# Mutating a minibinder against a CarD-like/TRCF RNAP-interacting domain

The target is a CarD-like/TRCF RNAP-interacting domain-containing protein from Bacillota.

Target sequence: MYQVGELVVYGMHGVCRVVSEEERLVDKKRLNYLALEPLSNGNSRFLVPTQNAAAMAKLQPILSKEELEAMITSENVKTGEWIREENQRKQTYRELIGSGDRKKIMRMVHTLYRHKADQSASGRKIHLCDENFLHDAEKLLIGEISIVLHLEPGQARDYIHKKLKEDA

Starting binder sequence: SEKERLVEEALARVRFIKSELKKKKGKISGREVARLLRSAKKAIPELSDGIKVEVPIDPNNPEQLLQTADFFELFLLDFLEELRKQ

Predicted structure:
């Protein structure tokens, strides 16, 4: 059970803060909710029913500094292969961005950086859909890394480029 | 599945709202957009394993309405992907 004040990762919404635990009357039942506030949007909240295991399973803890550094420097993030079939690639990347699996998202980002570099070396640009996936995955990583390493977003972006783009 | 189809329909409605908000001469008013978003808000718990969203809906603030529609779209997409894994 997550505590008030704790940071969690909530799928595509990224890092959220647990701001309260609340009781609501729904269909004549008293249900308990964990209130989450996305750090990117302080005007909105998710109310996650604590008695619903499927709903609660969508919450994941943020990485520690040690976990983050070990994960992003791991050779595993460099093992991604380009998915040639566009529809399969789109489906895979949508699932990864929503999964909260930071290692797979980092591998996706590295793969996209390498593909972009390969296309540029041949005088080509990557597809717009792949640019959008890269942007979305970078945004999620920037949000968490900024918090974990106490960096400004631009510094977090530079860190990601160094670890996943330049050290490729 | 039937729940997957209902989520897809809700997603389509939210995308329509976003399209109308981006137009200078949209066919629906901010008051009508707010009404549609409040209806979507009420439907979300039934579509999403009981998760509720608390979001601002001000009919006189198109930028906020678009932000809220974006929020609903992201939420519905995430839930749709979860349903498709089952």
């Amino acid at each position: 059970m997550y505590q008030v004040g704790e940071l969690v990762v909530y799928g595509m919404h990224g890092v959220c803060r647990v701001v309260s635990e609340e009781e609501r009357l729904v269909d004549k039942k008293r249900l308990n909710y964990l209130a989450l506030e996305p750090l990117s949007n302080g005007n909105s909240r998710f109310l996650v029913p604590t008695q619903n295991a499927a709903a609660m399973a969508k919450l994941q803890p943020i990485l520690s500094k040690e976990e983050l550094e070990a994960m992003i420097t791991s050779e595993n993030v460099k093992t991604g292969e380009w998915i040639r079939e566009e529809n399969q690639r789109k489906q895979t990347y949508r699932e990864l961005i929503g999964s909260g699996d930071r290692k797979k998202i980092m591998r996706m980002v590295h793969t996209l950086y390498r593909h972009k570099a390969d296309q540029s070396a041949s005088g080509r640009k990557i597809h717009l859909c792949d640019e959008n996936f890269l942007h979305d995955a970078e945004k999620l990583l920037i949000g968490e890394i900024s918090i974990v390493l106490h960096l400004e977003p631009g510094q977090a972006r530079d860190y990601i480029h160094k670890k996943l783009k330049e050290d490729a | 599945s039937e729940k997957e189809r209902l989520v897809e329909e809700a997603l389509a409605r939210v995308r329509f709202i976003k399209s109308e908000l981006k137009k200078k001469k949209g066919k629906i008013s901010g008051r009508e957009v707010a009404r549609l978003l409040r209806s979507a808000k009420k439907a979300i718990p039934e579509l999403s394993d009981g998760i509720k969203v608390e979001v601002p809906i001000d009919p006189n603030n198109p930028e906020q309405l678009l932000q809220t529609a974006d929020f609903f779209e992201l939420f519905l997409l995430d839930f749709l992907e979860e349903l498709r894994k089952q």

Every structure here is computed, and every verdict on binding comes from a prediction, not a measurement.

## Helix 3 and the loop before strand 1

Step 1. Does the binder mutation Leu74→Tyr damage the interface?

Result: No, binding likely holds. Leu74, on helix 3, rests against target Met12, and tyrosine does the same. The larger aromatic side chain seems to fit without adding anything, so the starting sequence remains the working design.

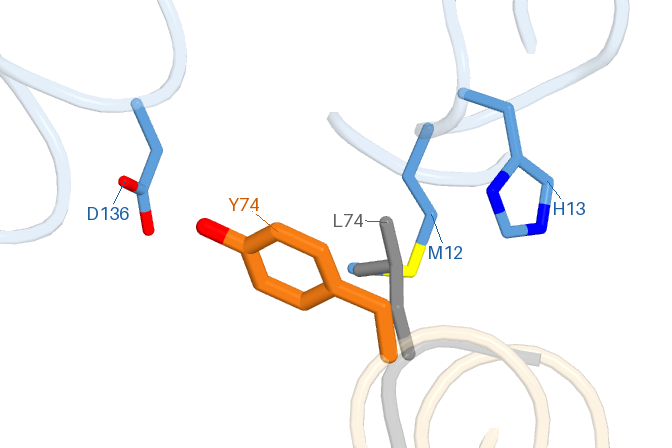
Leu74→Tyr beside target Met12 and His13, with the old side chain in gray, the new one in orange and target residues in blue. These views use one predicted model apiece and draw its polar contacts as dashes; the text follows the consensus of the predictions, so the two can differ.

Step 2. How should Gly50→Arg rank against the working design?

Result: Below it in predicted binding. Gly50 lies in a binder loop, just brushing target Tyr33, Leu47 and Pro49. The variant cannot be placed reliably on the target. The loop may need glycine's small size or backbone freedom, and Gly50 stays.

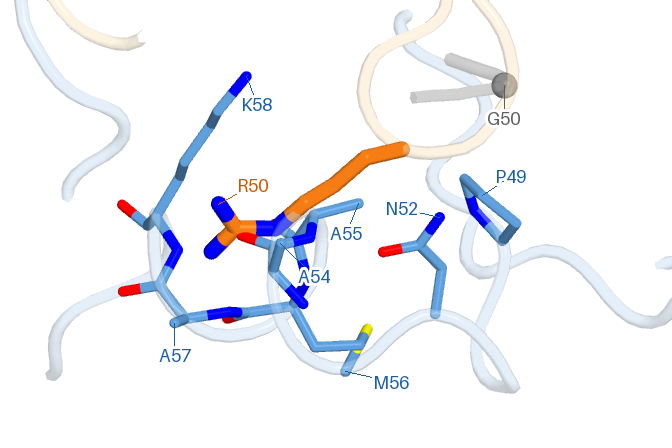
Gly50→Arg, overlaid on the earlier design's pose, near target Pro49, Asn52 and Ala55.

Step 3. How does Phe75→Asp alter recognition of the target?

Result: Predicted recognition worsens, and the mutation is dropped. Phe75, on helix 3, lies against target Phe46, while the aspartate variant has no dependable pose. A short, charged side chain is probably a poor substitute for a ring in this hydrophobic contact.

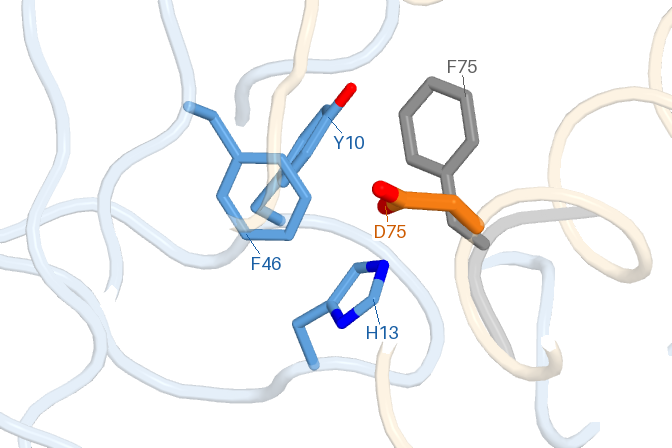
Phe75→Asp, overlaid on the earlier design's pose, with target Tyr10, His13 and Phe46.

## Strand 1, its flanking loops and the face of helix 3

Step 4. Do Ser48→Val and Pro56→Arg together harm the interface?

Result: No, binding is expected to stay about the same, and neither is kept. Binder position 48 goes from having no steady contact to grazing target Lys58. Across the strand, Pro56 leans on target Asn43, whereas arginine hydrogen-bonds to it, including backbone to backbone, using an amide hydrogen that proline lacks. Binder Asp49 also gains a salt bridge to target Lys58, yet these additions bring no net benefit.

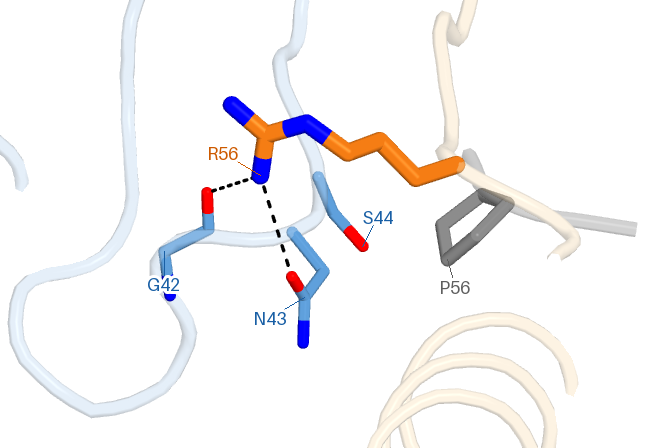
Pro56→Arg beside target Gly42, Asn43 and Ser44.

Step 5. Where does a variant with Glu54→Gln and Leu74→Gly rank?

Result: Below the working design in modelled binding, so both are discarded. Glu54, on strand 1, forms a salt bridge with target Arg24, pairs its backbone with target Arg45 and touches target Leu47. Glutamine removes the charge, while glycine removes the side chain that meets target Met12 and may loosen helix 3. The variant's placement is uncertain, and either mutation could be responsible.

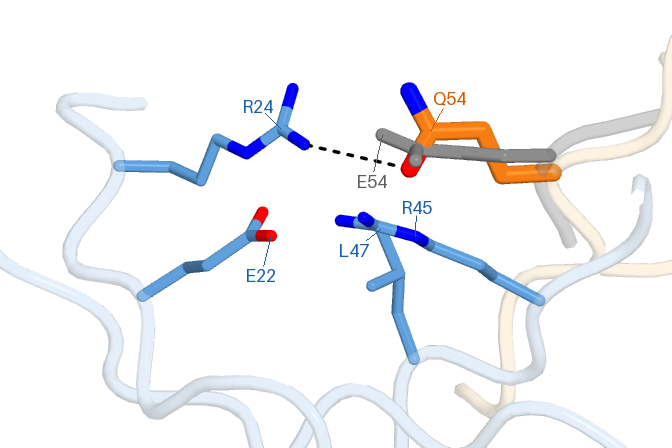
Glu54→Gln with target Glu22, Arg24, Arg45 and Leu47.

Step 6. What does Phe75→Asn do to recognition?

Result: It is predicted to worsen, and Phe75 stays. Asparagine, like aspartate, gives no trustworthy pose in place of the contact with target Phe46. Since asparagine is neutral, charge alone cannot explain both outcomes, and the loss of the large hydrophobic ring is the likelier cause.

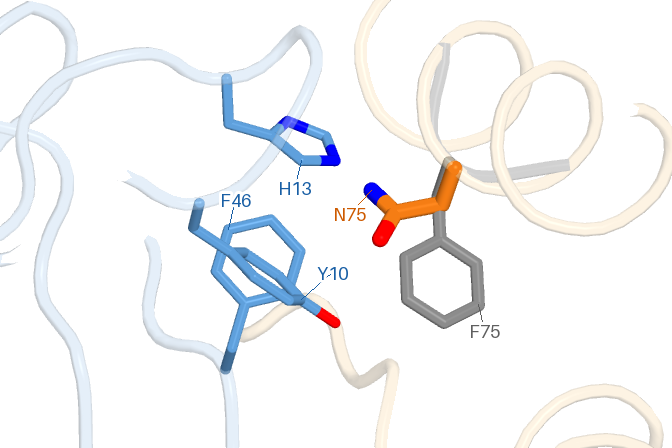
Phe75→Asn, overlaid on the earlier design's pose, with target Tyr10, His13 and Phe46.

Step 7. Does Pro56→Ala weaken the interface?

Result: No, binding likely holds. Alanine only skims target Asn43, where proline sat more closely, while neighbouring binder Val55 gains contact with target Ser44. Together with step 4, this suggests a tolerant loop position. The working design is unchanged.

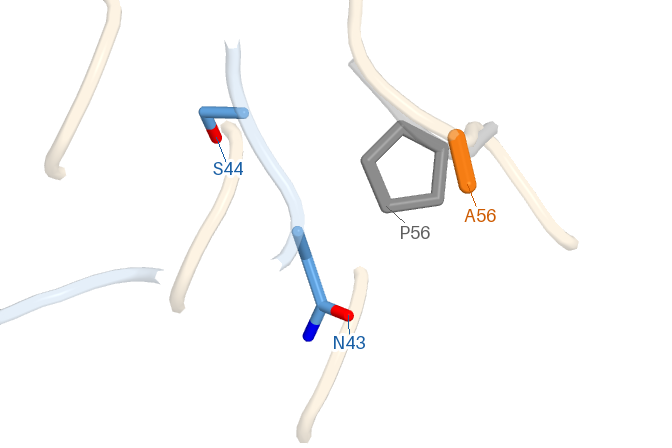
Pro56→Ala beside target Asn43 and Ser44.

Step 8. How should the pair Lys52→Glu and Phe71→Glu be ranked?

Result: Level with the working design in predicted binding, and not adopted. On strand 1, Lys52 sits near the like charge of target Arg24. Glutamate turns this into a salt bridge and hydrogen-bonds to target Tyr33, keeping the packing against Tyr33 and Leu47 and the backbone bond to Leu47. On helix 3, Phe71 rests on target Ser44 and Phe46, which Glu71 only brushes. A gain may offset a loss, or both may matter little.

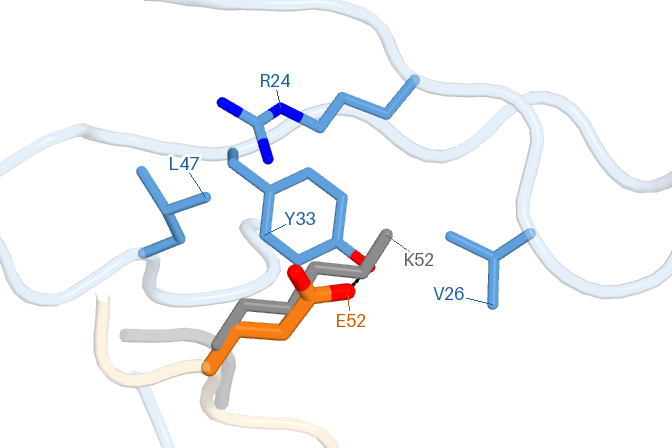
Lys52→Glu with target Arg24, Val26, Tyr33 and Leu47.

Step 9. How does Phe71→Asn change recognition?

Result: Predicted recognition is essentially unchanged, so Phe71 remains for this comparison's working design. Asparagine trades the ring's packing against target Ser44 and Phe46 for a hydrogen bond to Ser44. Binder Asp49 also picks up target Ala55 and Lys58. The same substitution hurts at position 75, so these phenylalanines appear to have very different importance.

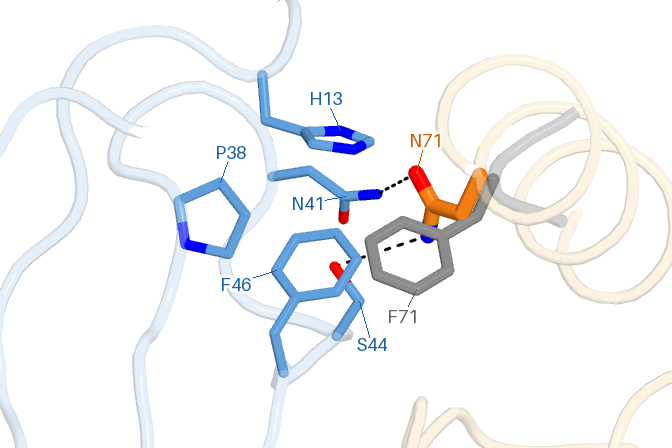
Phe71→Asn with target His13, Asn41, Ser44 and Phe46.

## Around target Phe46, Leu47 and Lys58

Step 10. Does Ile51→Val damage the interface?

Result: No, it likely benefits binding, and Val51 enters the working design. Just before strand 1, Ile51 touches target Ala55, whereas valine meets target Phe46. Binder Asp49 now reaches Ala55, and binder Phe75 adds contact with target His13. A slightly smaller hydrophobic side chain may let the binder settle more snugly around Phe46.

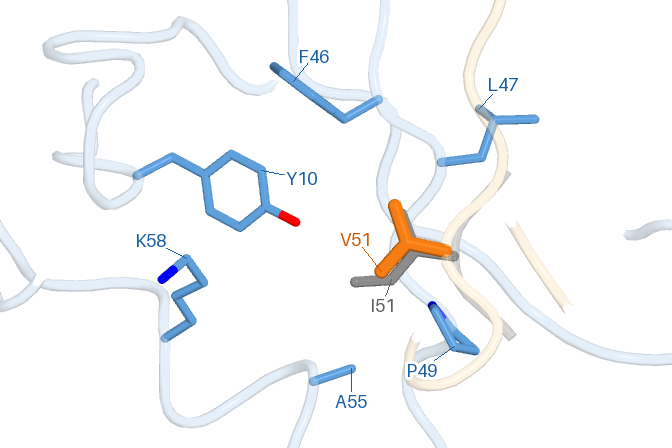
Ile51→Val with target Tyr10, Phe46, Pro49 and Ala55.

Step 11. Where do Lys52→Arg and Phe75→Glu together rank?

Result: Far below the working design in predicted binding, and both are dropped. Lys52 lies against target Tyr33 and Leu47, and Phe75 against target His13 and Phe46, but the variant has no reliable pose. Earlier polar replacements make position 75 the natural suspect, although a contribution from Arg52 cannot be excluded.

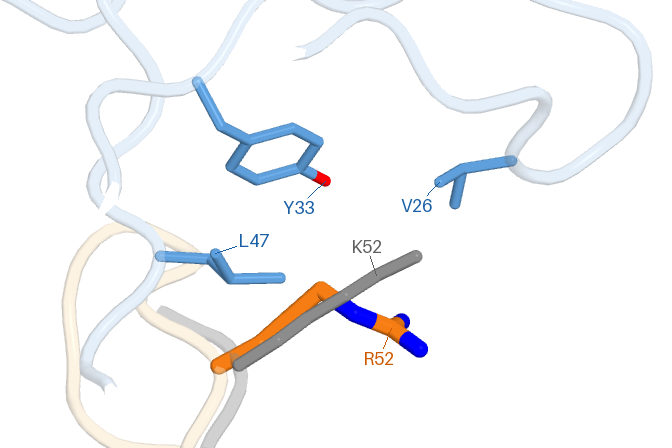
Lys52→Arg with target Val26, Tyr33 and Leu47.

Step 12. How does Glu82→Asp affect recognition?

Result: Predicted recognition improves, and Asp82 joins Val51 in the working design. Both acids form a salt bridge from helix 3 to target Lys58. The shorter side chain might hold that pairing with less flexibility, but the contacts themselves do not explain the gain.

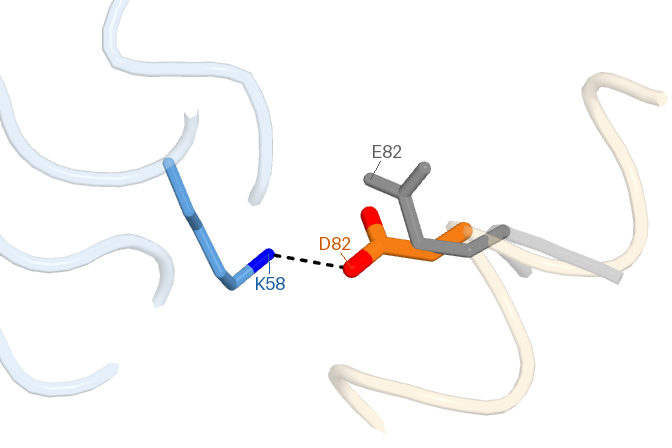
Glu82→Asp opposite target Lys58.

Step 13. Do Asp49→Pro and Asp78→Glu impair the interface?

Result: Yes, binding likely suffers greatly, and neither is kept. In the binder loop, Asp49 makes a backbone hydrogen bond to target Asn52 and touches target Ala55. Proline, which restricts the backbone, loses both and merely grazes Asn52. On helix 3, Glu78 keeps aspartate's salt bridge to target Lys58 but loses its contact with target Met12. Binder Leu74 also parts from target His13. The damage cannot be assigned to one mutation.

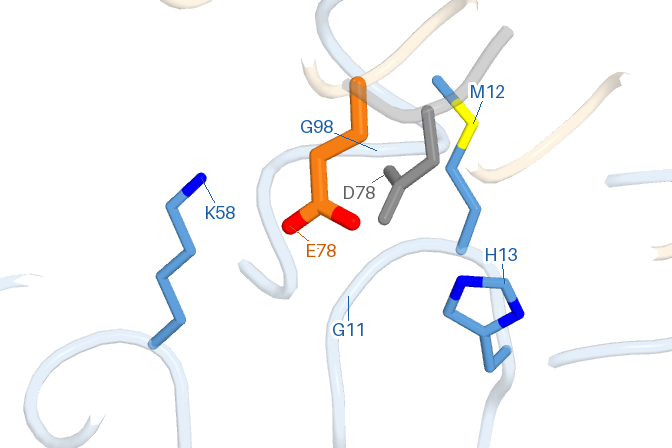
Asp78→Glu with target Gly11, Met12, His13 and Lys58.

Step 14. How should a variant with Lys52→Ile and Phe71→Thr be ranked?

Result: Far above the working design in predicted binding, and both are carried forward. Ile52 keeps lysine's contacts with target Tyr33 and Leu47, including the backbone bond to Leu47. Its branched, hydrophobic side chain plausibly suits both the strand and those neighbours. Thr71 still touches target Phe46 and exchanges contact with target Ser44 for a hydrogen bond to target Asn41, while binder Val55 meets Ser44. Neither mutation is tested alone, so the credit belongs to the pair.

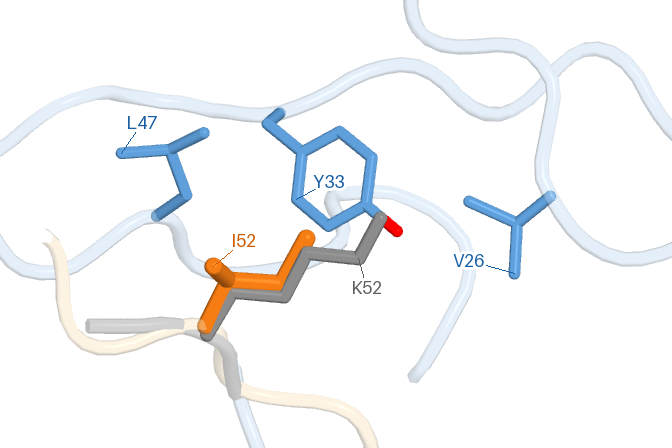
Lys52→Ile with target Val26, Tyr33 and Leu47.

## Helix 3 beside target Met12 and Glu95

Step 15. How do Asp78→Gln and Glu81→Asp alter recognition?

Result: Predicted recognition worsens, and both are set aside. Asp78 nestles against target Gly11 and Met12, hydrogen-bonds to the Met12 backbone and forms a salt bridge with target Lys58. Neutral glutamine retains only a touch on Lys58. Glu81 lies against target Met12 and Arg94, whereas Asp81 sits against the like-charged target Glu95. Either change could hurt, and a new contact between binder Phe75 and target Tyr10 does not compensate.

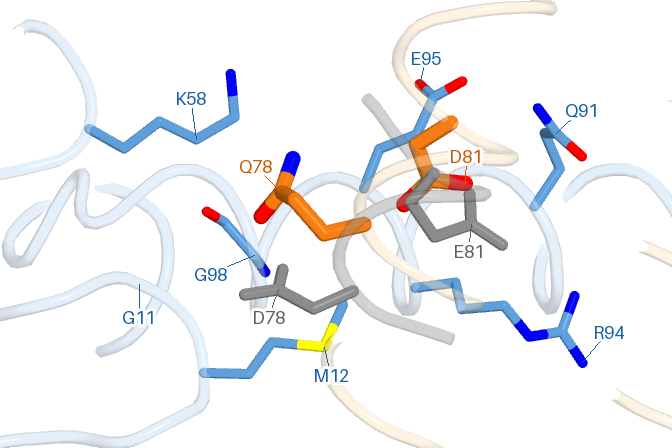
Asp78→Gln and Glu81→Asp with target Met12, Lys58, Arg94 and Glu95.

Step 16. Does Glu81→Tyr harm the interface?

Result: Yes, binding likely suffers, and Glu81 stays. Tyrosine keeps contact with target Arg94 but shifts from target Met12 to Glu95. Binder Asp78 also loses its packing and hydrogen bond with Met12. Both replacements at position 81 give up Met12, suggesting that glutamate's reach and shape help seat this part of the helix.

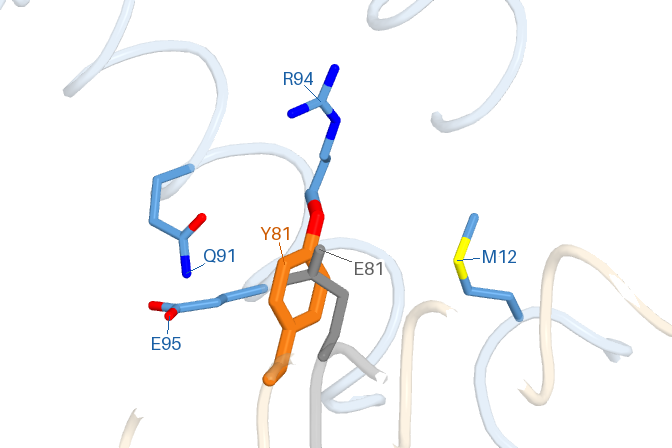
Glu81→Tyr with target Met12, Gln91, Arg94 and Glu95.

## The design and its target

The best design carries Ile51→Val, Lys52→Ile, Phe71→Thr and Glu82→Asp. Its predicted binding is far better than that of the start, and its interface is modelled with confidence.

Final binder sequence: SEKERLVEEALARVRFIKSELKKKKGKISGREVARLLRSAKKAIPELSDGVIVEVPIDPNNPEQLLQTADTFELFLLDFLEDLRKQ

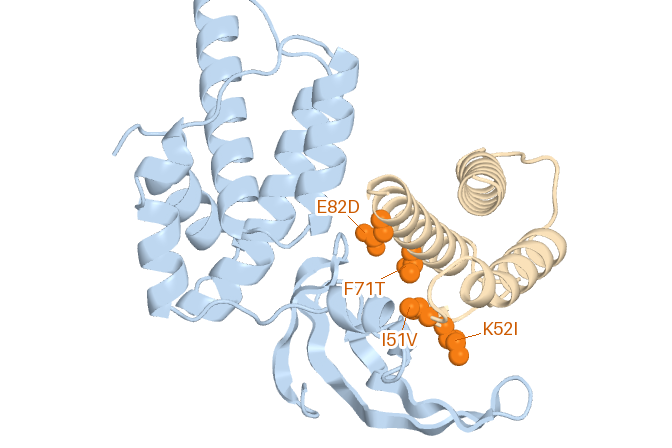
The whole final complex, with the target in pale blue, the binder in pale orange and side chains that differ from the start as orange spheres.

The predictions favor a binder strand whose backbone pairs with target Arg45 and Leu47, with Ile52 against target Tyr33 and Leu47, and Glu54 opposite target Arg24. Before the strand, they favor Gly50, the compact hydrophobic Val51, and Asp49 with its backbone bond to target Asn52.

On helix 3, the clearest preference is for hydrophobic Phe75 against target Phe46, while position 71 can be small and polar. Leucine or tyrosine at 74 covers target Met12, supported by Asp78 and Glu81, and the short acids at 78 and 82 pair with target Lys58. The support for Ile52, Thr71, Glu54, Asp49 and Asp78 comes from paired mutations and is less certain individually.

The predictions argue against polar or acidic residues at 75, arginine at 50, and changes that pull helix 3 off target Met12. Position 56 appears tolerant, but extra hydrogen bonds and salt bridges do not by themselves guarantee better predicted binding.